Researcher: The target is the bacterial damage-inducible protein DinB.

Target sequence: MISLELLAKHMAWANQEIYKEIKKLDPEVLNYYVVDREWTVRTIMVHIVTASYLYSQRLQEKPFSKIEFDIEDTNLIDNLLSALESIDRDLIEQVYKDDKEVTFETSKGERSEKISVILSMMIFHATEHRAQIVAALDKNDERSINLDEYSIFGYLRENS

Starting minibinder: NEEDEKDEAAFRALFASLGLTSPLRQAAFVAKQEEAIEADPASKGDPRAQRLYDKLFKMDQLVQNELEDR

In silico complex, binder last:
Amino acid sequence: MISLELLAKHMAWANQEIYKEIKKLDPEVLNYYVVDREWTVRTIMVHIVTASYLYSQRLQEKPFSKIEFDIEDTNLIDNLLSALESIDRDLIEQVYKDDKEVTFETSKGERSEKISVILSMMIFHATEHRAQIVAALDKNDERSINLDEYSIFGYLRENS
Amino acid sequence: NEEDEKDEAAFRALFASLGLTSPLRQAAFVAKQEEAIEADPASKGDPRAQRLYDKLFKMDQLVQNELEDR
């Protein structure tokens, strides 16, 4: 059976590395967006972390709680990096469990899903939003982050 | 349950009346109300403040779940 281990580890690495690169940029880039001014780079970076936290709580079968960030904190990106380190470690541990169902609340009622489904959703969600971040940077002529460097092959080059 | 459904409907009506049409704005509004209760010393040990906080927390969960799909 093919495992999700590589994909989960890639996600954790790619999130960390892109956030570290964004931290080197002018803080003004955090205000950039593609079309929806509410979905700024800052908002998307926070959203990746808060969504990952909620998925982690679901996989651990914990009651709802949320992680919050002061978006005005000059250390925001460091705080996000620290949270990702903890959250992603917990998520990777779920790869090694039997693929049972977990039950959780949604806006449309109670739902049950296999651990593999929730992990896959989180991996895709983070991947789509990393692309959204880079698109916002590219639109505003900030071209220093190349998504090709953060592929699976990029991960294997750095961590093999 | 029926009380949770009534509370959700009331919050949805409130969001509409305030023009809070996006989940991001709804989440920010709910978080500000929670923060206000947490910051008010008069709320500590007050059962009415705790009941309001519990309703806000449930609504916060619903809005966060909606954001998660985005």

All structures and binding outcomes here are computed, not measured.

The first trial is E34→G, in binder helix 2. The glutamate forms a salt bridge with target K66 and lies near the like charge of target E68. Does this variant bind more tightly than the starting design, our parent?

Modeller: No; predicted binding is weaker. No reliable bound structure emerges, so the cause is uncertain, but glycine gives up the salt bridge and may also loosen the helix.

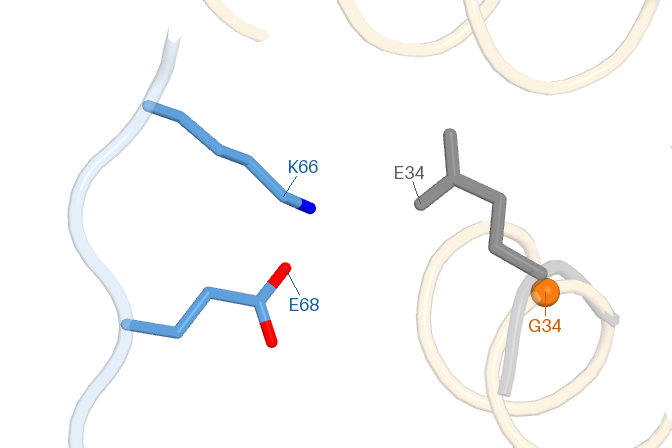
E34→G near target K66 and E68, with the old side chain gray, the new one orange and target residues blue. Each close-up shows one of several predicted models, with close polar atoms joined by dashes; the description keeps to bonds found in a majority of the models.

Researcher: Binder R25, also in helix 2, rests against target E38 and forms a salt bridge with it. True or false: with R25→A, the binder no longer binds as well as the parent.

Modeller: True, it is predicted to bind less well. Its placement on the target is uncertain. Alanine has neither the reach nor the charge to pair with E38, which probably explains the loss.

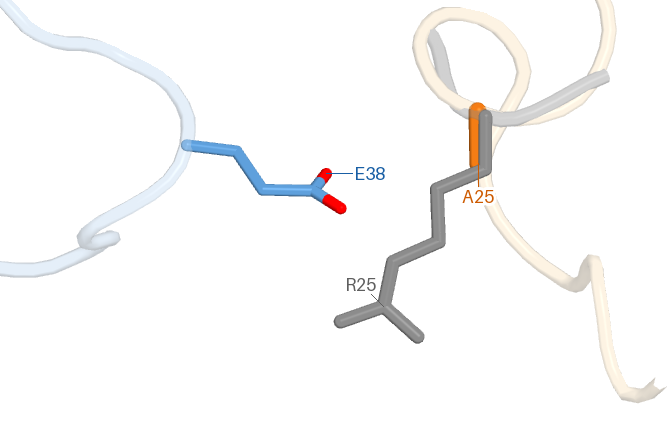
R25→A beside target E38.

Researcher: L24 in binder helix 2 nestles against target E38, W39 and T43. Is L24→Y an upgrade over the parent?

Modeller: No, it's a predicted downgrade. The modelled complex is too uncertain to show new contacts, but a large ring with a polar hydroxyl may fit poorly in leucine's space.

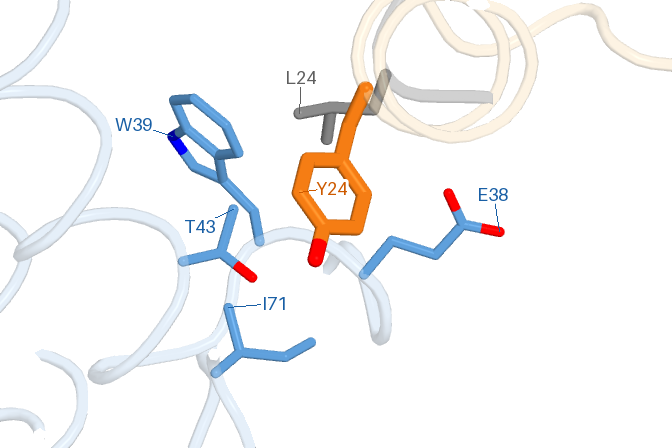
L24→Y with target E38, W39, T43 and I71.

Researcher: E35 in binder helix 2 has no consistent contact with the target. Does binding survive E35→H intact?

Modeller: Yes, and it is predicted to improve. H35 hydrogen-bonds to target E68, and binder E34 no longer sits close to that acid. The gain plausibly comes from adding a hydrogen bond while easing repulsion. This variant becomes the parent.

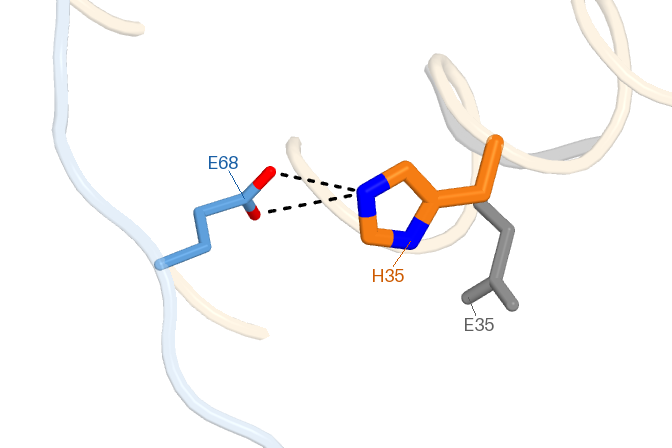
E35→H beside target E68.

Researcher: H35→D replaces that histidine, the hydrogen-bond partner of target E68. Does this variant bind more tightly than the parent?

Modeller: No; computed binding is weaker. Binder D35 and E34 both lie near target E68, so a hydrogen bond gives way to a cluster of negative charges that probably repel. H35 stays.

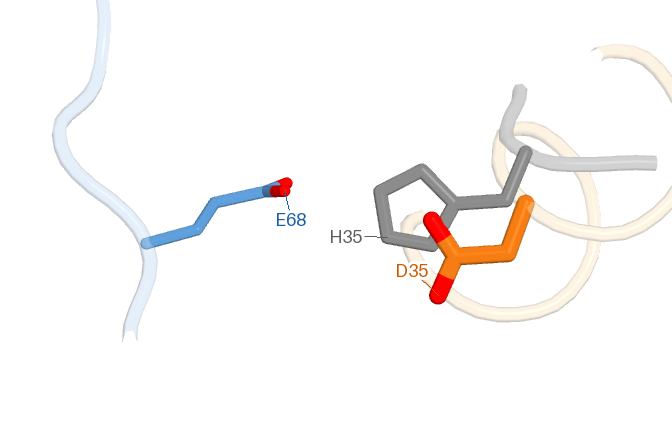
H35→D beside target E68.

Researcher: D69 in binder helix 3 makes no lasting target contact. True or false: with D69→E, the binder no longer binds as well as the parent.

Modeller: False; it is predicted to bind better now. E69 hydrogen-bonds to both the backbone and side chain of target S107, and the binder's own E68 gains contact with target A51. The extra methylene seems to bring the same charge within reach of the target loop. E69 joins H35 in the parent.

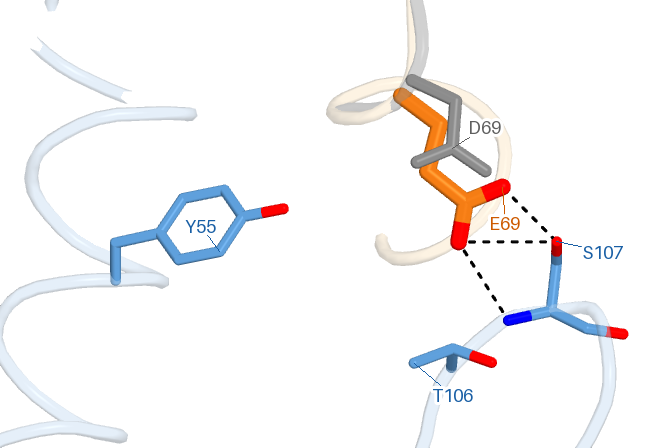
D69→E with target Y55, T106 and S107.

Researcher: S22, in the binder loop before helix 2, hydrogen-bonds to target E38. Is S22→R an upgrade?

Modeller: No, it's a large predicted downgrade. R22 forms a salt bridge with target D36, but the bond to E38 is gone. Binder E68 also shifts, losing its contacts with target Y55 and its salt bridge to R58 while engaging target H47 and T50. The long arginine may disturb how the whole binder sits, outweighing its new charge pair.

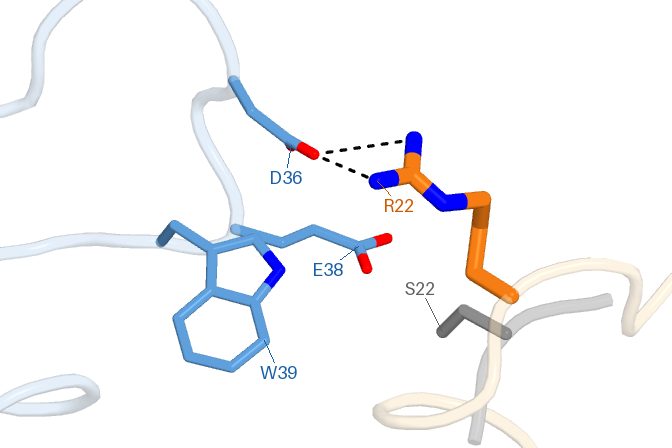
S22→R with target D36, E38 and W39.

Researcher: D60 in binder helix 3 lies against target K66 in a salt bridge. Does binding survive D60→E intact?

Modeller: Yes, intact: predicted binding is about the same. E60 keeps both the packing and the bridge, though it comes near the negative charge of target E68. Either acid appears able to serve the lysine. The parent keeps D60.

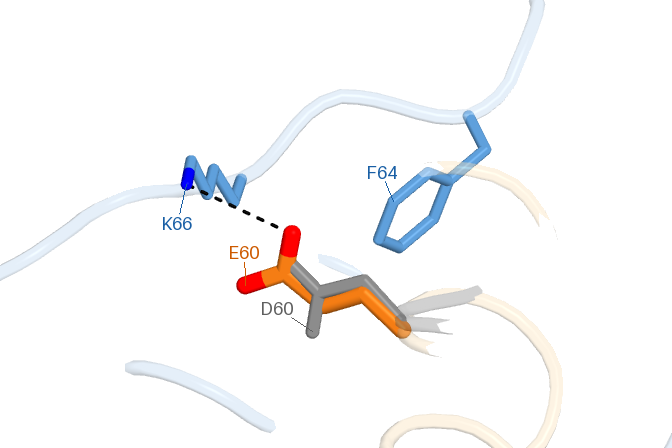
D60→E with target F64 and K66.

Researcher: Q64 in binder helix 3 leans on target F64. Does the Q64→G variant bind more tightly than the parent?

Modeller: No; it is expected to bind more weakly. G64 has no stable target contact, binder E34 loses its bridge to target K66, and binder E68 trades target Y55 for H47, T50 and A51. Glutamine's fit against the phenylalanine may help position the helix, which glycine could also make less stable.

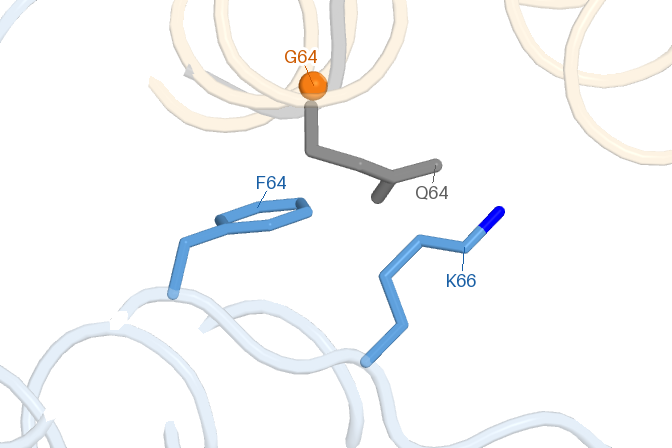
Q64→G with target F64 and K66.

Researcher: L67 in binder helix 3 sits against target W39. True or false: with L67→H, the binder no longer binds as well as the parent.

Modeller: True, it binds far less well in the prediction. H67 still touches W39, and binder L62 gains contact with target S107. However, binder L24 loses target W39 and T43, and binder E68 loses its hydrogen bond to target Y55. The two leucines likely form a hydrophobic cluster with the tryptophan that a polar ring disrupts.

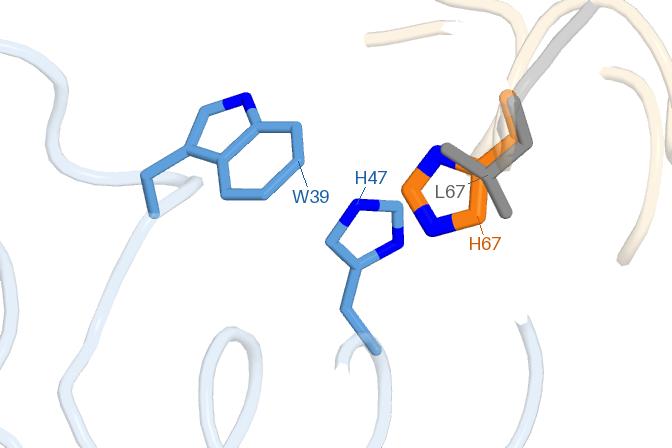
L67→H with target W39 and H47.

Researcher: Q64→K puts a lysine in place of the binder glutamine that touches target F64. Is that an upgrade?

Modeller: No, it's a downgrade in modelled binding. K64 only grazes target L54 and F64. Binder D60 stops packing against target K66, and binder E34 and D60 both end up near the like charge of target E68. Lysine apparently fails to reproduce glutamine's fit and unsettles the neighbouring charges.

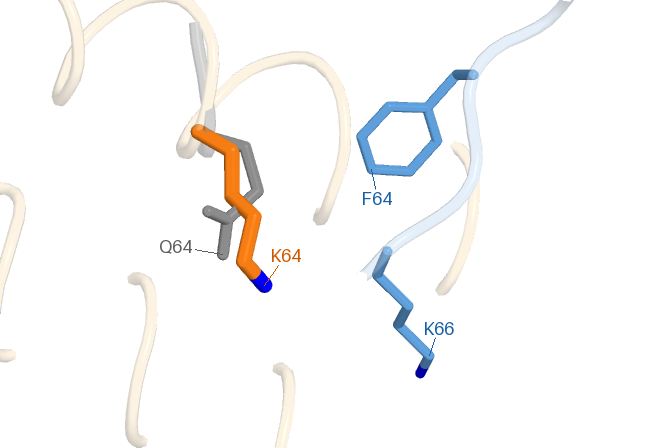
Q64→K with target F64 and K66.

Researcher: Binder Q61, a turn earlier in helix 3, also contacts target F64. Does binding survive Q61→M intact?

Modeller: Yes, predicted binding is essentially unchanged. M61 lies against the same ring, suggesting that a flexible side chain of about this size suffices, polar or not. The parent keeps Q61.

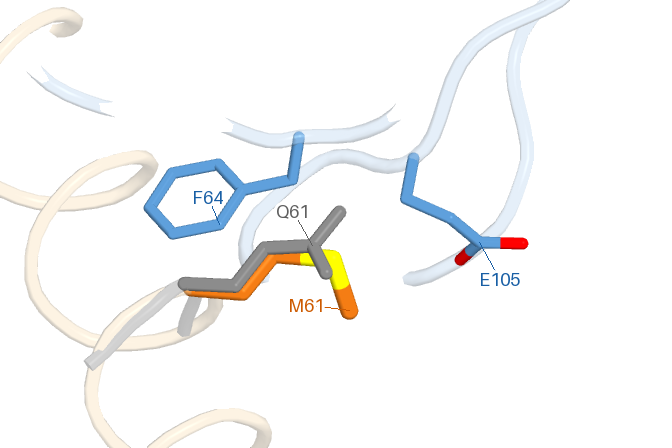
Q61→M with target F64 and E105.

Researcher: L24→V shortens the binder leucine that meets target E38, W39 and T43. Does this variant bind more tightly than the parent?

Modeller: No; predicted binding is much weaker. V24 reaches W39 and T43 but no longer E38, and valine's branching next to the backbone is less suited to a helix. Since tyrosine also fares worse, this site seems to favor leucine's particular size and shape.

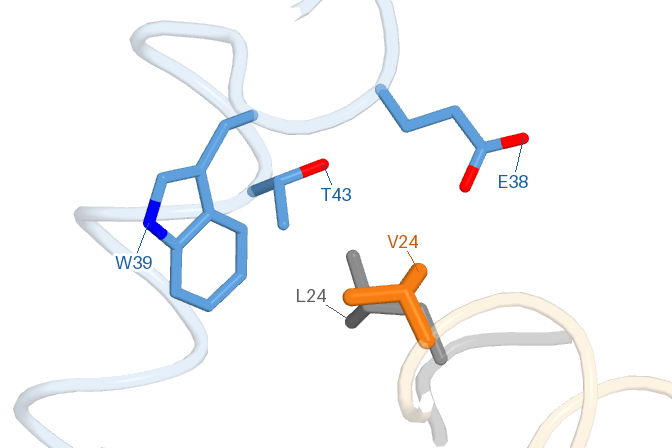
L24→V with target E38, W39 and T43.

Researcher: The binder's E68, in helix 3, lies against target A51, L54, Y55 and R58, with a hydrogen bond to Y55 and a salt bridge to R58. True or false: with E68→M, the binder no longer binds as well as the parent.

Modeller: False; it is predicted to bind far better. M68 touches the same four residues without either polar bond, and binder E69 loses its hydrogen bonds to target S107. This face of the target helix is largely nonpolar, so methionine probably covers it without the cost of stripping water from a carboxylate. M68 is carried forward.

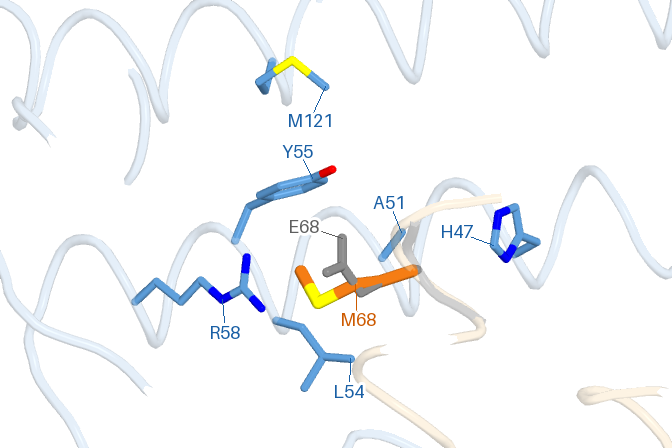
Binder E68→M with target H47, A51, L54, Y55, R58 and M121.

Researcher: E66 in binder helix 3 touches target S107. Is E66→M an upgrade over the new parent?

Modeller: No, it's a computed downgrade. M66 still touches S107, and binder E69 regains its hydrogen bonds there, but binder L67 loses contact with target W39 and H47. That lost packing may matter more than the recovered bonds, and a serine offers methionine little hydrophobic surface in return.

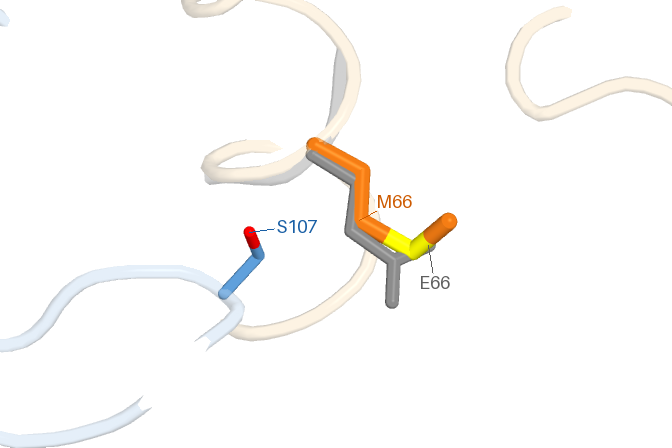
E66→M beside target S107.

Researcher: Q64→L makes the binder position next to target F64 hydrophobic. Does binding survive the substitution intact?

Modeller: No, it weakens in the prediction. L64 contacts target F64 and K66, but binder D60 loses its packing with target F64, as does binder N65 with target T106. The branched side chain may displace its neighbours. As with glycine and lysine, replacing this glutamine costs contacts elsewhere.

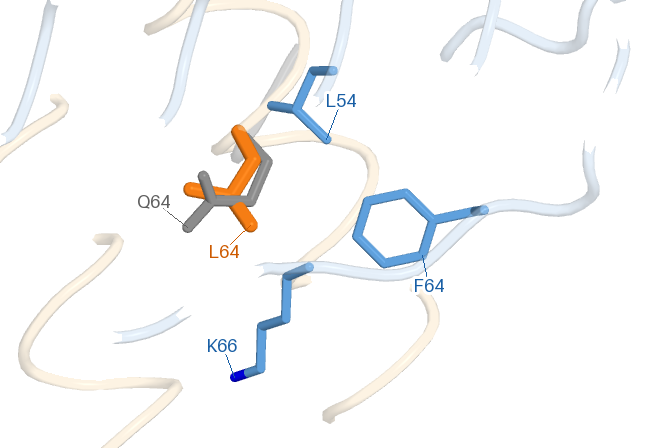
Q64→L with target L54, F64 and K66.

Researcher: Binder M68 covers target A51, L54, Y55 and R58. Does the M68→Y variant bind more tightly than the parent?

Modeller: No; modelled binding is far weaker. Y68 keeps A51 and L54 but loses Y55 and R58, and binder D60 comes away from target F64. A rigid ring probably cannot follow this surface as flexible methionine does. M68 stays.

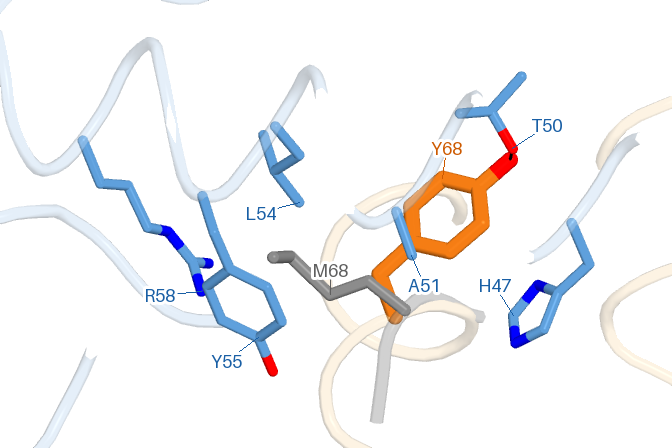
M68→Y with target H47, T50, A51, L54, Y55 and R58.

Researcher: Which design ranks highest overall?

Modeller: The one carrying E35→H, D69→E and E68→M. It is predicted to bind far better than the start, and its interface is modelled with confidence.

Final sequence: NEEDEKDEAAFRALFASLGLTSPLRQAAFVAKQEHAIEADPASKGDPRAQRLYDKLFKMDQLVQNELMER

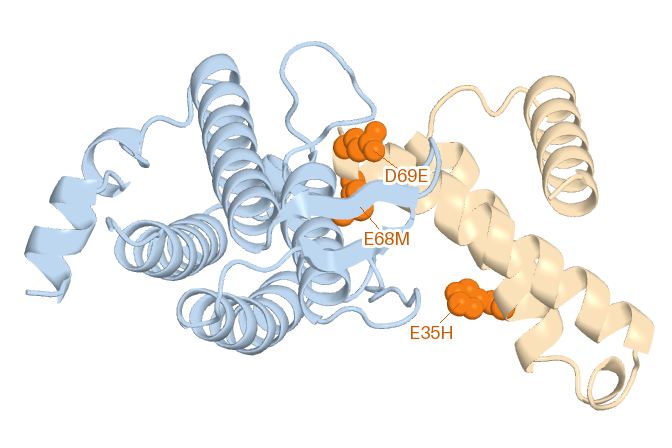
The whole final complex, with the target pale blue, the binder pale orange and side chains that differ from the start as orange spheres.

Researcher: What does this target want from a binder?

Modeller: The predictions favor well-fitted nonpolar side chains at three binder positions: methionine at 68 against target A51, L54, Y55 and R58, and leucines at 24 and 67 around target W39. Shape appears to matter as well as hydrophobicity, since tyrosine at 24 or 68, valine at 24 and histidine at 67 all lower predicted binding.

Around these, they favor matched polar partners: binder S22 and R25 for target E38, acids at 34 and 60 for target K66, and histidine rather than an acid at 35 for target E68. Glutamate beats aspartate at binder 69, although its hydrogen bonds to target S107 are absent from the final model.

Beside target F64, binder position 64 prefers glutamine to glycine, lysine or leucine, while 61 tolerates methionine and 60 takes either acid. The predictions argue against arginine at 22 and methionine at 66, where an added salt bridge or hydrogen bond comes at the expense of packing elsewhere in the interface.